User: What surface does this minibinder cover?

Advisor: A mostly helical face of an Apea-like HEPN domain-containing protein from Bacteroidota, where hydrophobic side chains lie among charged ones. All structures and binding effects here are model predictions, and experiments might disagree.

User: Here are the sequences.

Target: MSFRSLNKKYDFLDNTRIILDFKFDPIKAYLDSSEGMIITQEKELDAKYDKWNKEHGQNPEIPSAFDIYEMEILNSSEFPNILNQSIYLTVYSTFEKEFFELCEWCRKAENLKIGPKDIKEQGYIGQCRKYIIKVLNVNLDTLNEKWTEIKKYQLIRNSIAHNNGMINSPKDDILKFIEKSSGISFEIEKSCIKIESIDFLKTMIDKLTDFLSETAEKIMTEKNKACT

Starting binder: SRVLEAAIFFVNRVLQVGIMDDDDRAFLRELKSNLEDEIEEGGGEDREDIEEILDIIDDLLEGGDDDDEIDELAEELDEIKKRR

Backbone model:
Amino acid sequence: MSFRSLNKKYDFLDNTRIILDFKFDPIKAYLDSSEGMIITQEKELDAKYDKWNKEHGQNPEIPSAFDIYEMEILNSSEFPNILNQSIYLTVYSTFEKEFFELCEWCRKAENLKIGPKDIKEQGYIGQCRKYIIKVLNVNLDTLNEKWTEIKKYQLIRNSIAHNNGMINSPKDDILKFIEKSSGISFEIEKSCIKIESIDFLKTMIDKLTDFLSETAEKIMTEKNKACT
Amino acid sequence: SRVLEAAIFFVNRVLQVGIMDDDDRAFLRELKSNLEDEIEEGGGEDREDIEEILDIIDDLLEGGDDDDEIDELAEELDEIKKRR
Repeated sequence: MSFRSLNKKYDFLDNTRIILDFKFDPIKAYLDSSEGMIITQEKELDAKYDKWNKEHGQNPEIPSAFDIYEMEILNSSEFPNILNQSIYLTVYSTFEKEFFELCEWCRKAENLKIGPKDIKEQGYIGQCRKYIIKVLNVNLDTLNEKWTEIKKYQLIRNSIAHNNGMINSPKDDILKFIEKSSGISFEIEKSCIKIESIDFLKTMIDKLTDFLSETAEKIMTEKNKACT
Repeated sequence: SRVLEAAIFFVNRVLQVGIMDDDDRAFLRELKSNLEDEIEEGGGEDREDIEEILDIIDDLLEGGDDDDEIDELAEELDEIKKRR
């Protein structure tokens, strides 16, 4: 007994955004908390710097505030990028898992032996998409532009995970994507990305959620229509 | 409650598909723990619905592979969904 109602076979996909929001909400809360911690640390460093200058800035025999705090300033200037690149990997991993789970729920509902991991394709998200198109026989053409953006997020993830945030000889399409995005930049001299603001990650979560939610809706509507 | 909405969604999906794997059971236990924490904090306006969904989750975790039991649990879930 695979389903409770033949008329609404794929209604288990309805409102998929609810579970996606549940999975992403802790990450969103952490983003806000992490930004607050960085701001507090910067204020504390500024206060130490100003106090040293006020107490000792006129005495040439005493090291300047810059001499005292240079290394702490340099280290702390990297904290947003270090933290945001780490959180990026968590966001992307959550997305990969939920895309796979979407396919697995469909596989279980159809009682299929073949799952997305059996598809010959580069990368898990490519396997999941090809599974939906070829095995579930669902047309995702209306999502092709969103998919192009998802592939940009995959390229950035591969850069962070495997190439220290570098993109060697980047093509125009990834450079344009970064240029159009808030909170991310590309440093040409080092050929590396820099995620400077949690706004990039919040936008990423919204885009990934929209893609999965719309994919689930497309599966549901096509599969339920085919049952008529 | 966001946890309650996620639990209603996931339990509905399990009952409609009729199959759970070990990852699904682990997630049900996570949802159960979060809902129990919410009850300990008073539960608010959702307390009765939380208690009812917890009973459904317990039944699913203890068995939930008999078609007649699944049908009964789906009816119980529908009553929760109608009140919301």

The first trial makes the binder mutations E5G, V14N, D24N and F27L. What happens?

Advisor: E5 and V14 graze the target, D24 pairs with target K108, and F27 rests on target I19, F22 and K23. The variant is predicted to bind far worse, so the starting design remains the current lead. No reliable pose emerges; lost charge pairing, reduced packing and a helix-loosening glycine could all contribute.

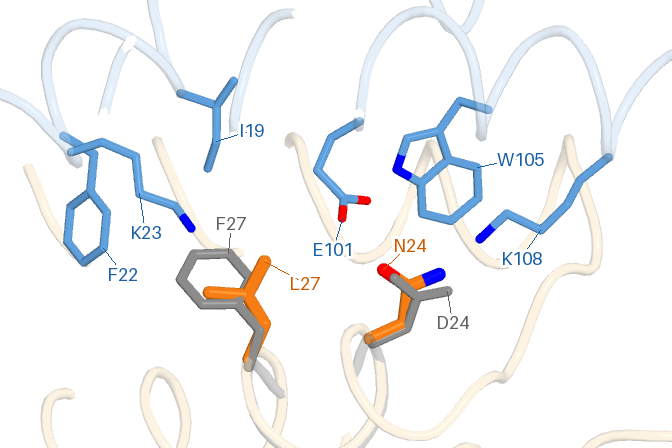
F27L and D24N overlaid on the earlier pose near target F22 and K108, with old side chains gray, new ones orange and target residues blue. Dashes in these pictures mark polar contacts in a single prediction; only those that persist from model to model count as bonds in the text.

User: What about R13Q?

Advisor: R13 lies against target F12 and W105, hydrogen bonding to T16 and the F12 backbone. The mutation is predicted to improve binding and is kept. Glutamine trades the T16 bond for one to W105, and a neutral amide probably suits these aromatic surroundings better than a charge.

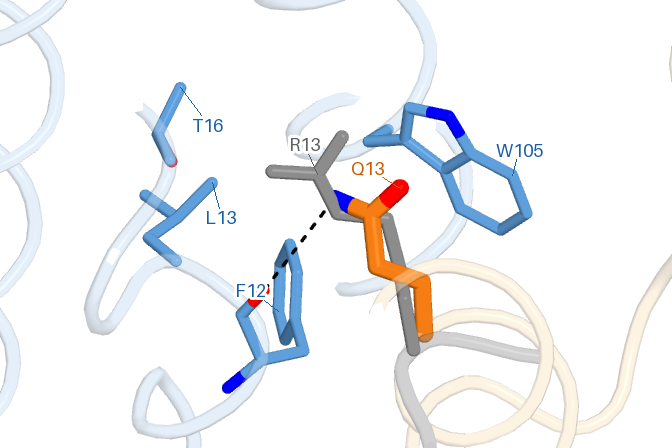
R13Q with target F12, T16 and W105.

User: And A6V, Q13R, E41A and E51K?

Advisor: A6 touches target F22, Q13 bonds to target F12 and W105, and both glutamates lack steady contacts. This set is predicted to impair binding. Valine adds target I18, but arginine gives up the W105 bond. Reversing the previous gain is the likeliest cause.

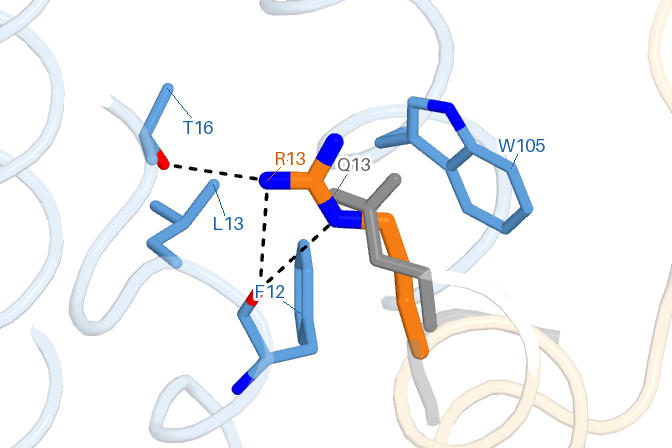
Q13R with target F12, T16 and W105.

User: How do R2K, F9A, N12F and Q16M fare?

Advisor: R2 pairs with target D25, F9 covers target N15, T16 and I19, N12 hardly reaches the target, and Q16 meets target F12. Predicted to bind better, this variant becomes the current lead. Lysine keeps the salt bridge, and alanine fits against target N15, I18 and I19. The new phenylalanine and methionine both contact target F3, N7 and F12. Wider hydrophobic coverage may explain the gain, though no mutation is isolated.

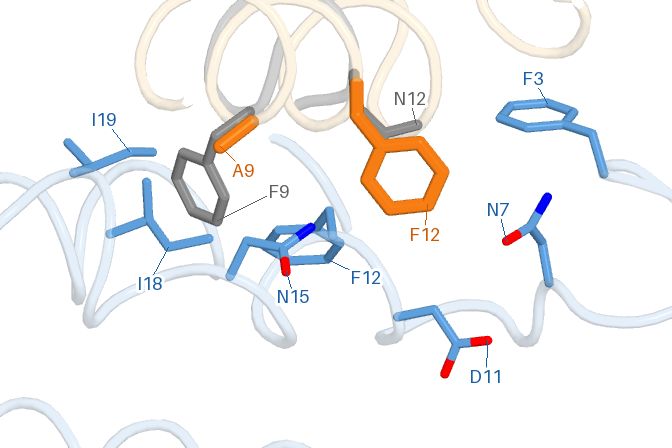
F9A and N12F with target F3, F12, N15 and I19.

User: What of F10Y, Q13N, V17I and D23N?

Advisor: F10, Q13 and V17 all contact target W105, while D23 sits near the like-charged target E101. Predicted binding is about the same, so none is kept. N23 hydrogen bonds to target K97 and E101, and Y10 preserves its packing, but N13 loses target W105 and I17 loses target A109. Gains and losses may cancel.

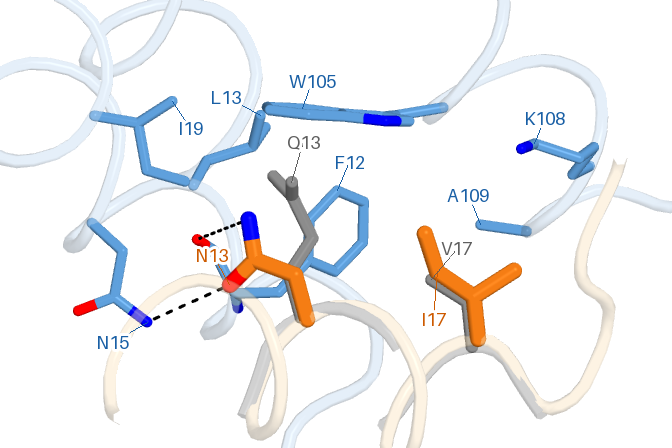
V17I and Q13N with target F12, N15, W105 and K108.

User: Suppose we try F12Y, N34F and A74P.

Advisor: Binder F12 spans target F3, N7, D11 and F12, N34 brushes target F22, and A74 touches target F3. The result is predicted to bind worse. F34 packs against F22, but tyrosine loses F3 and D11 while bonding to N7, and binder Q13 loses its hydrogen bonds. Proline may also distort helix 4.

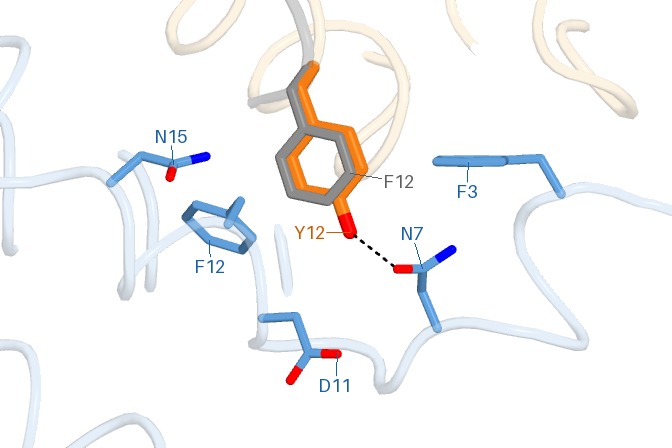
F12Y with target F3, N7, D11 and F12.

User: What do K2F, D21E and E75Q do?

Advisor: K2 pairs with target D25, binder D21 pairs with target K108, and E75 has no steady partner. They are predicted to leave binding much as it is and are dropped. F2 lies against target D21, F22 and D25, while E21 bridges to target R107, so new contacts may replace the old.

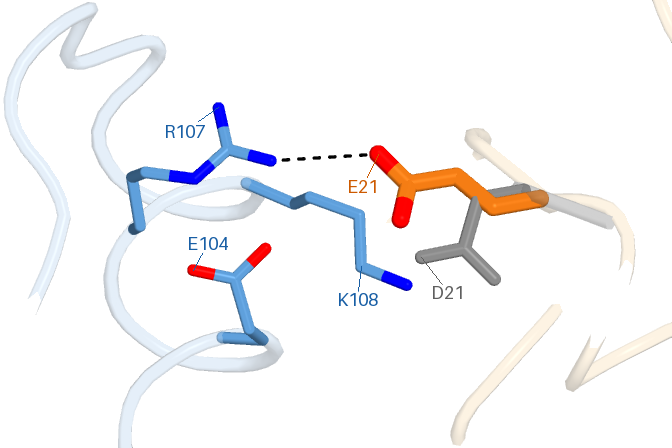
D21E with target E104, R107 and K108.

User: And V3W alone?

Advisor: V3 rests against target F22. Tryptophan is predicted to impair binding. It meets the same residue and gains no partner, so its bulk may fit poorly, though the contacts do not settle why.

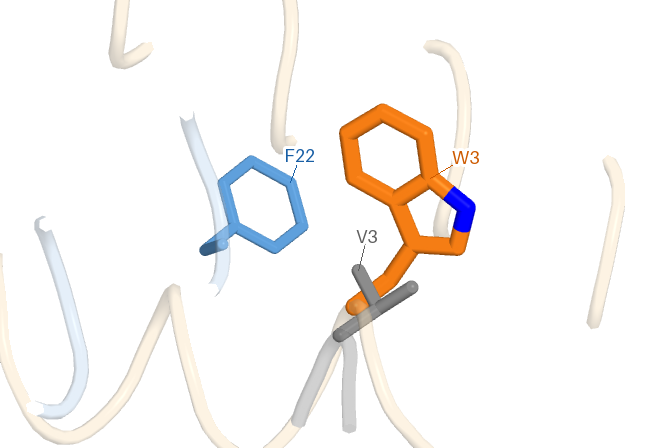
V3W with target F22.

User: How about F12N, D21S and A74G?

Advisor: Binder F12 and A74 both touch target F3, and binder D21 pairs with target K108. Little change in binding is predicted, and the current lead stays. All the replacements barely reach the target, and binder Q13 loses its hydrogen bonds. New contacts from binder A9, M16 and I70 perhaps compensate.

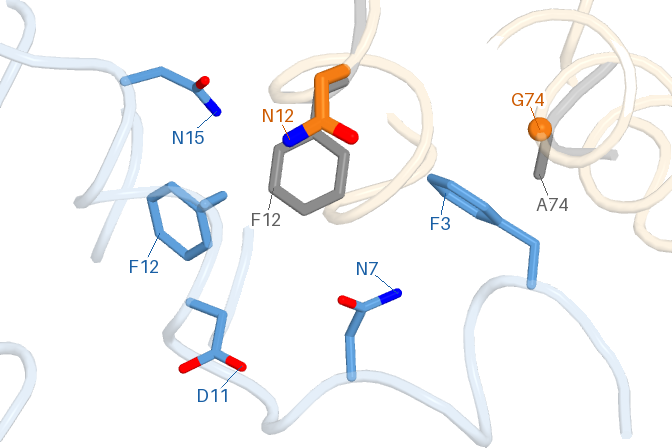
F12N and A74G with target F3, N7 and F12.

User: What does Q13E change?

Advisor: Q13 hydrogen bonds to target W105 and the target F12 backbone. With glutamate, the design is predicted to bind worse. The W105 bond survives and target I19 is added, but the backbone bond disappears. As with arginine, a charge among hydrophobic residues is probably costly.

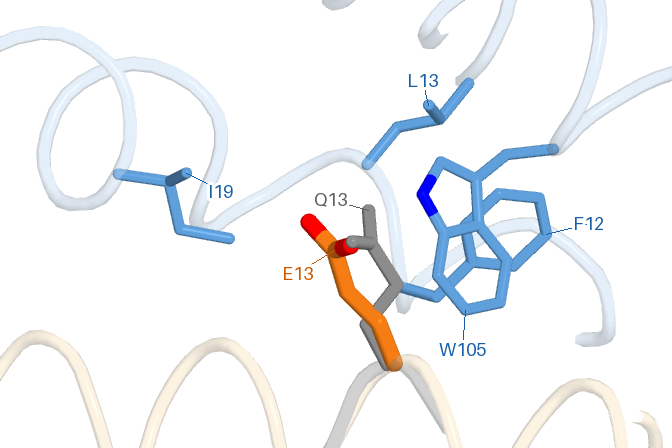
Q13E with target F12, I19 and W105.

User: Consider E5Y, Q13F, M16W and D78M.

Advisor: E5 skims target I18, Q13 holds those same bonds, M16 meets target F3, N7 and F12, and D78 has no steady contact. Together they are predicted to impair binding severely. W16 reaches target R4, K8 and K9, and M78 reaches target F3, but F13 forms no hydrogen bonds and binder V17 loses target F12 and W105. The large rings may pry helix 1 away.

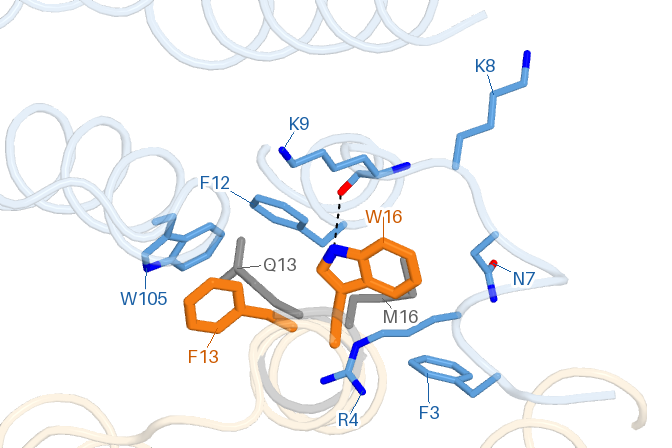
M16W and Q13F with target F3, R4, F12 and W105.

User: What about V3A, E5A and A74G?

Advisor: V3 touches target F22, E5 skims target I18, and A74 touches target F3. This combination is predicted to improve binding and becomes the current lead. The replacements make only faint contact, but binder M16 gains target R4, and binder D71 gains target S2 and a bond to the F3 backbone. Smaller side chains may let the binder settle closer.

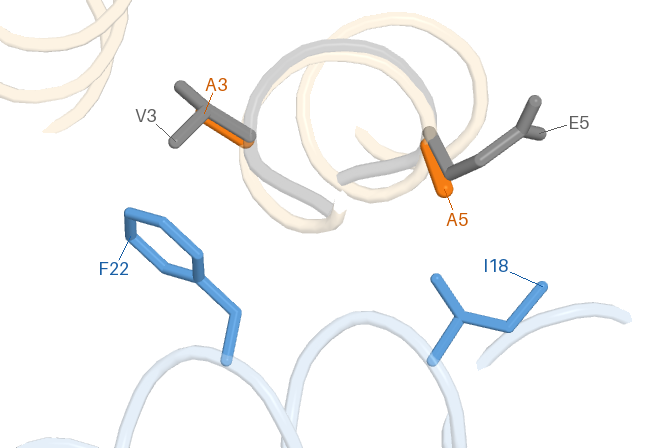
V3A and E5A with target I18 and F22.

User: And D21L?

Advisor: Binder D21 pairs with target K108 but lies near target E101 and E104. Leucine is predicted to bind about equally well and is not kept. It rests against K108, perhaps shedding as much repulsion as attraction. Binder Q13 loses its backbone bond, which suggests that bond is not essential.

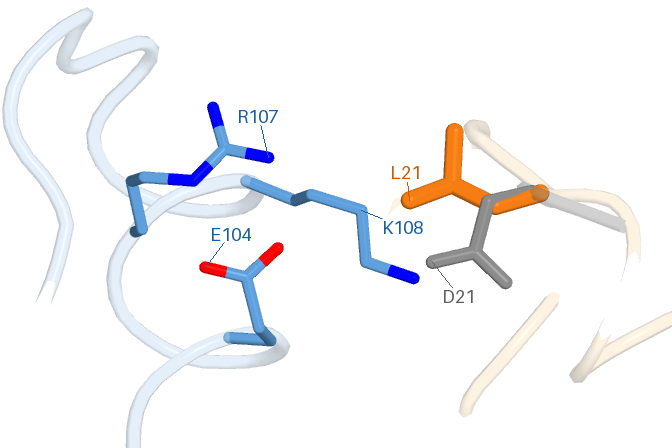
D21L with target E104, R107 and K108.

User: What happens with G18I?

Advisor: G18, in a loop, only grazes target R4. The mutation is predicted to impair binding. Isoleucine presses against R4, while the salt bridge from binder D67 to R4 and the Q13 backbone bond vanish. A branched side chain may strain the loop or displace the arginine.

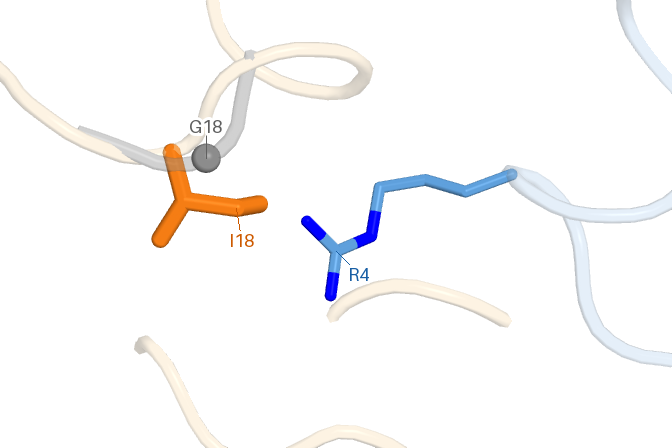
G18I with target R4.

User: Take A6R, F10W, D21H and I70V.

Advisor: A6 meets target F22, F10 meets target I19 and W105, binder D21 pairs with target K108, and I70 brushes target F3 and R4. This variant is predicted to bind much worse, with no trustworthy pose. Crowding at binder positions 6 and 10 is plausible, since position 21 tolerates other replacements.

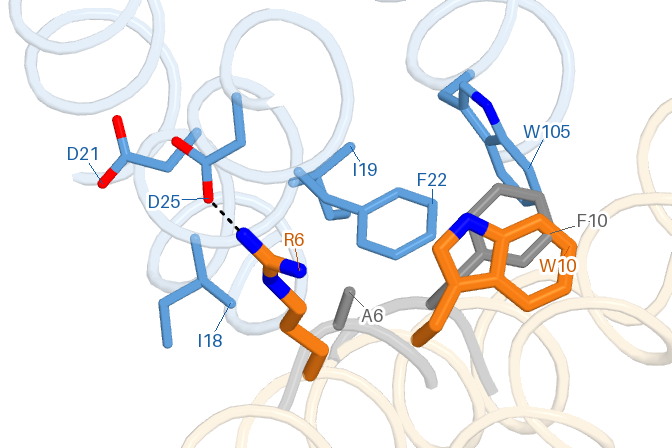
A6R and F10W with target I19, F22 and W105.

User: And A6M, Q13H and E30P?

Advisor: A6 contacts target F22, E30 grazes it, and Q13 lies against target F12, I19 and W105. These are predicted to impair binding greatly. Histidine keeps glutamine's contacts, but methionine reaches I19 while binder A9 and F10 lose it. Methionine may wedge the surfaces apart, and proline may disrupt helix 2.

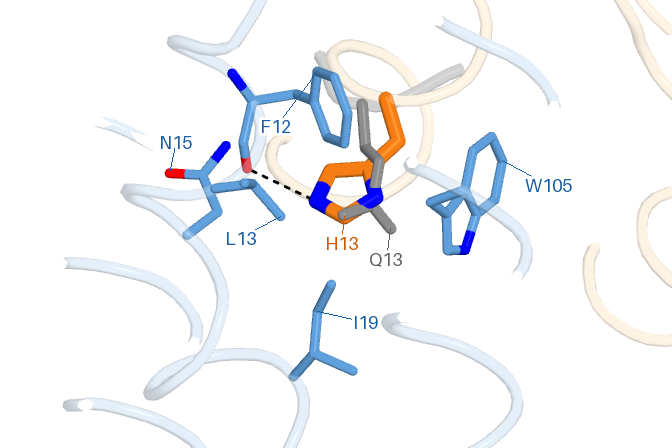
Q13H with target F12, I19 and W105.

User: What about K2R?

Advisor: K2 forms a salt bridge with target D25. Arginine is predicted to make no real difference to binding, so lysine stays. The bridge persists, and either positive side chain seems to serve.

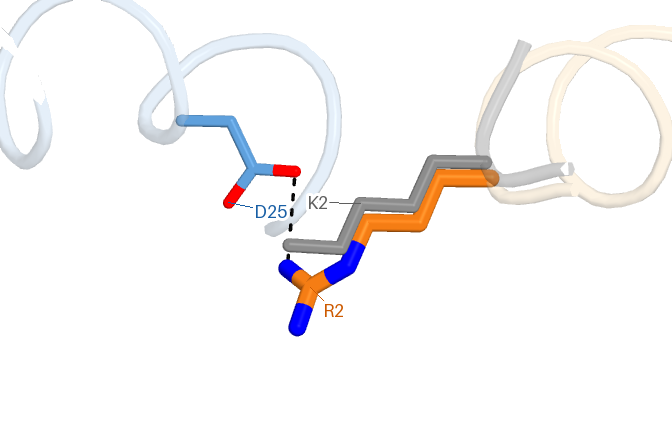
K2R with target D25.

User: Which design is best overall?

Advisor: The current lead, carrying R2K, V3A, E5A, F9A, N12F, R13Q, Q16M and A74G. It is predicted to bind far better than the start, with a confidently modelled interface.

Final binder: SKALAAAIAFVFQVLMVGIMDDDDRAFLRELKSNLEDEIEEGGGEDREDIEEILDIIDDLLEGGDDDDEIDELGEELDEIKKRR

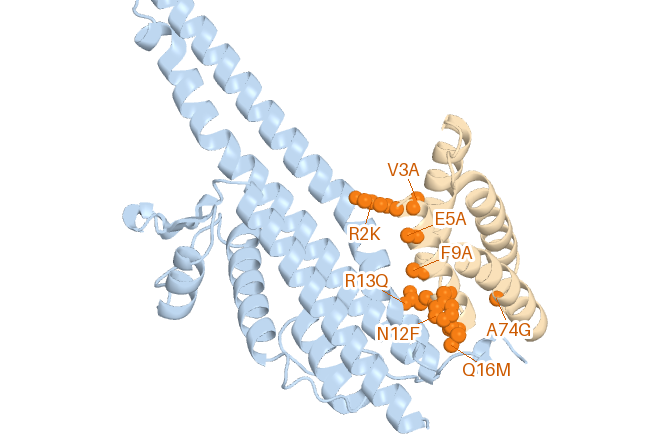
The final complex, with the target pale blue, the binder pale orange and changed side chains as orange spheres.

User: What does this target want from a binder?

Advisor: The predictions favor hydrophobic coverage of target F3, F12, I19, F22 and W105, supplied by binder F10, M16, V17, F27 and L31. Binder F12 adds to this but appears replaceable. Binder position 13 does best with a neutral amide. Around the rim, binder K2 pairs with target D25, D23 with K97, D24 with K108 and D67 with R4, although binder positions 2, 21 and 23 seem forgiving.

The predictions also favor small residues at binder positions 3 and 18, and probably 6. They argue against a charge at 13 and, less surely because those mutations come in groups, against helical prolines and larger rings along helix 1.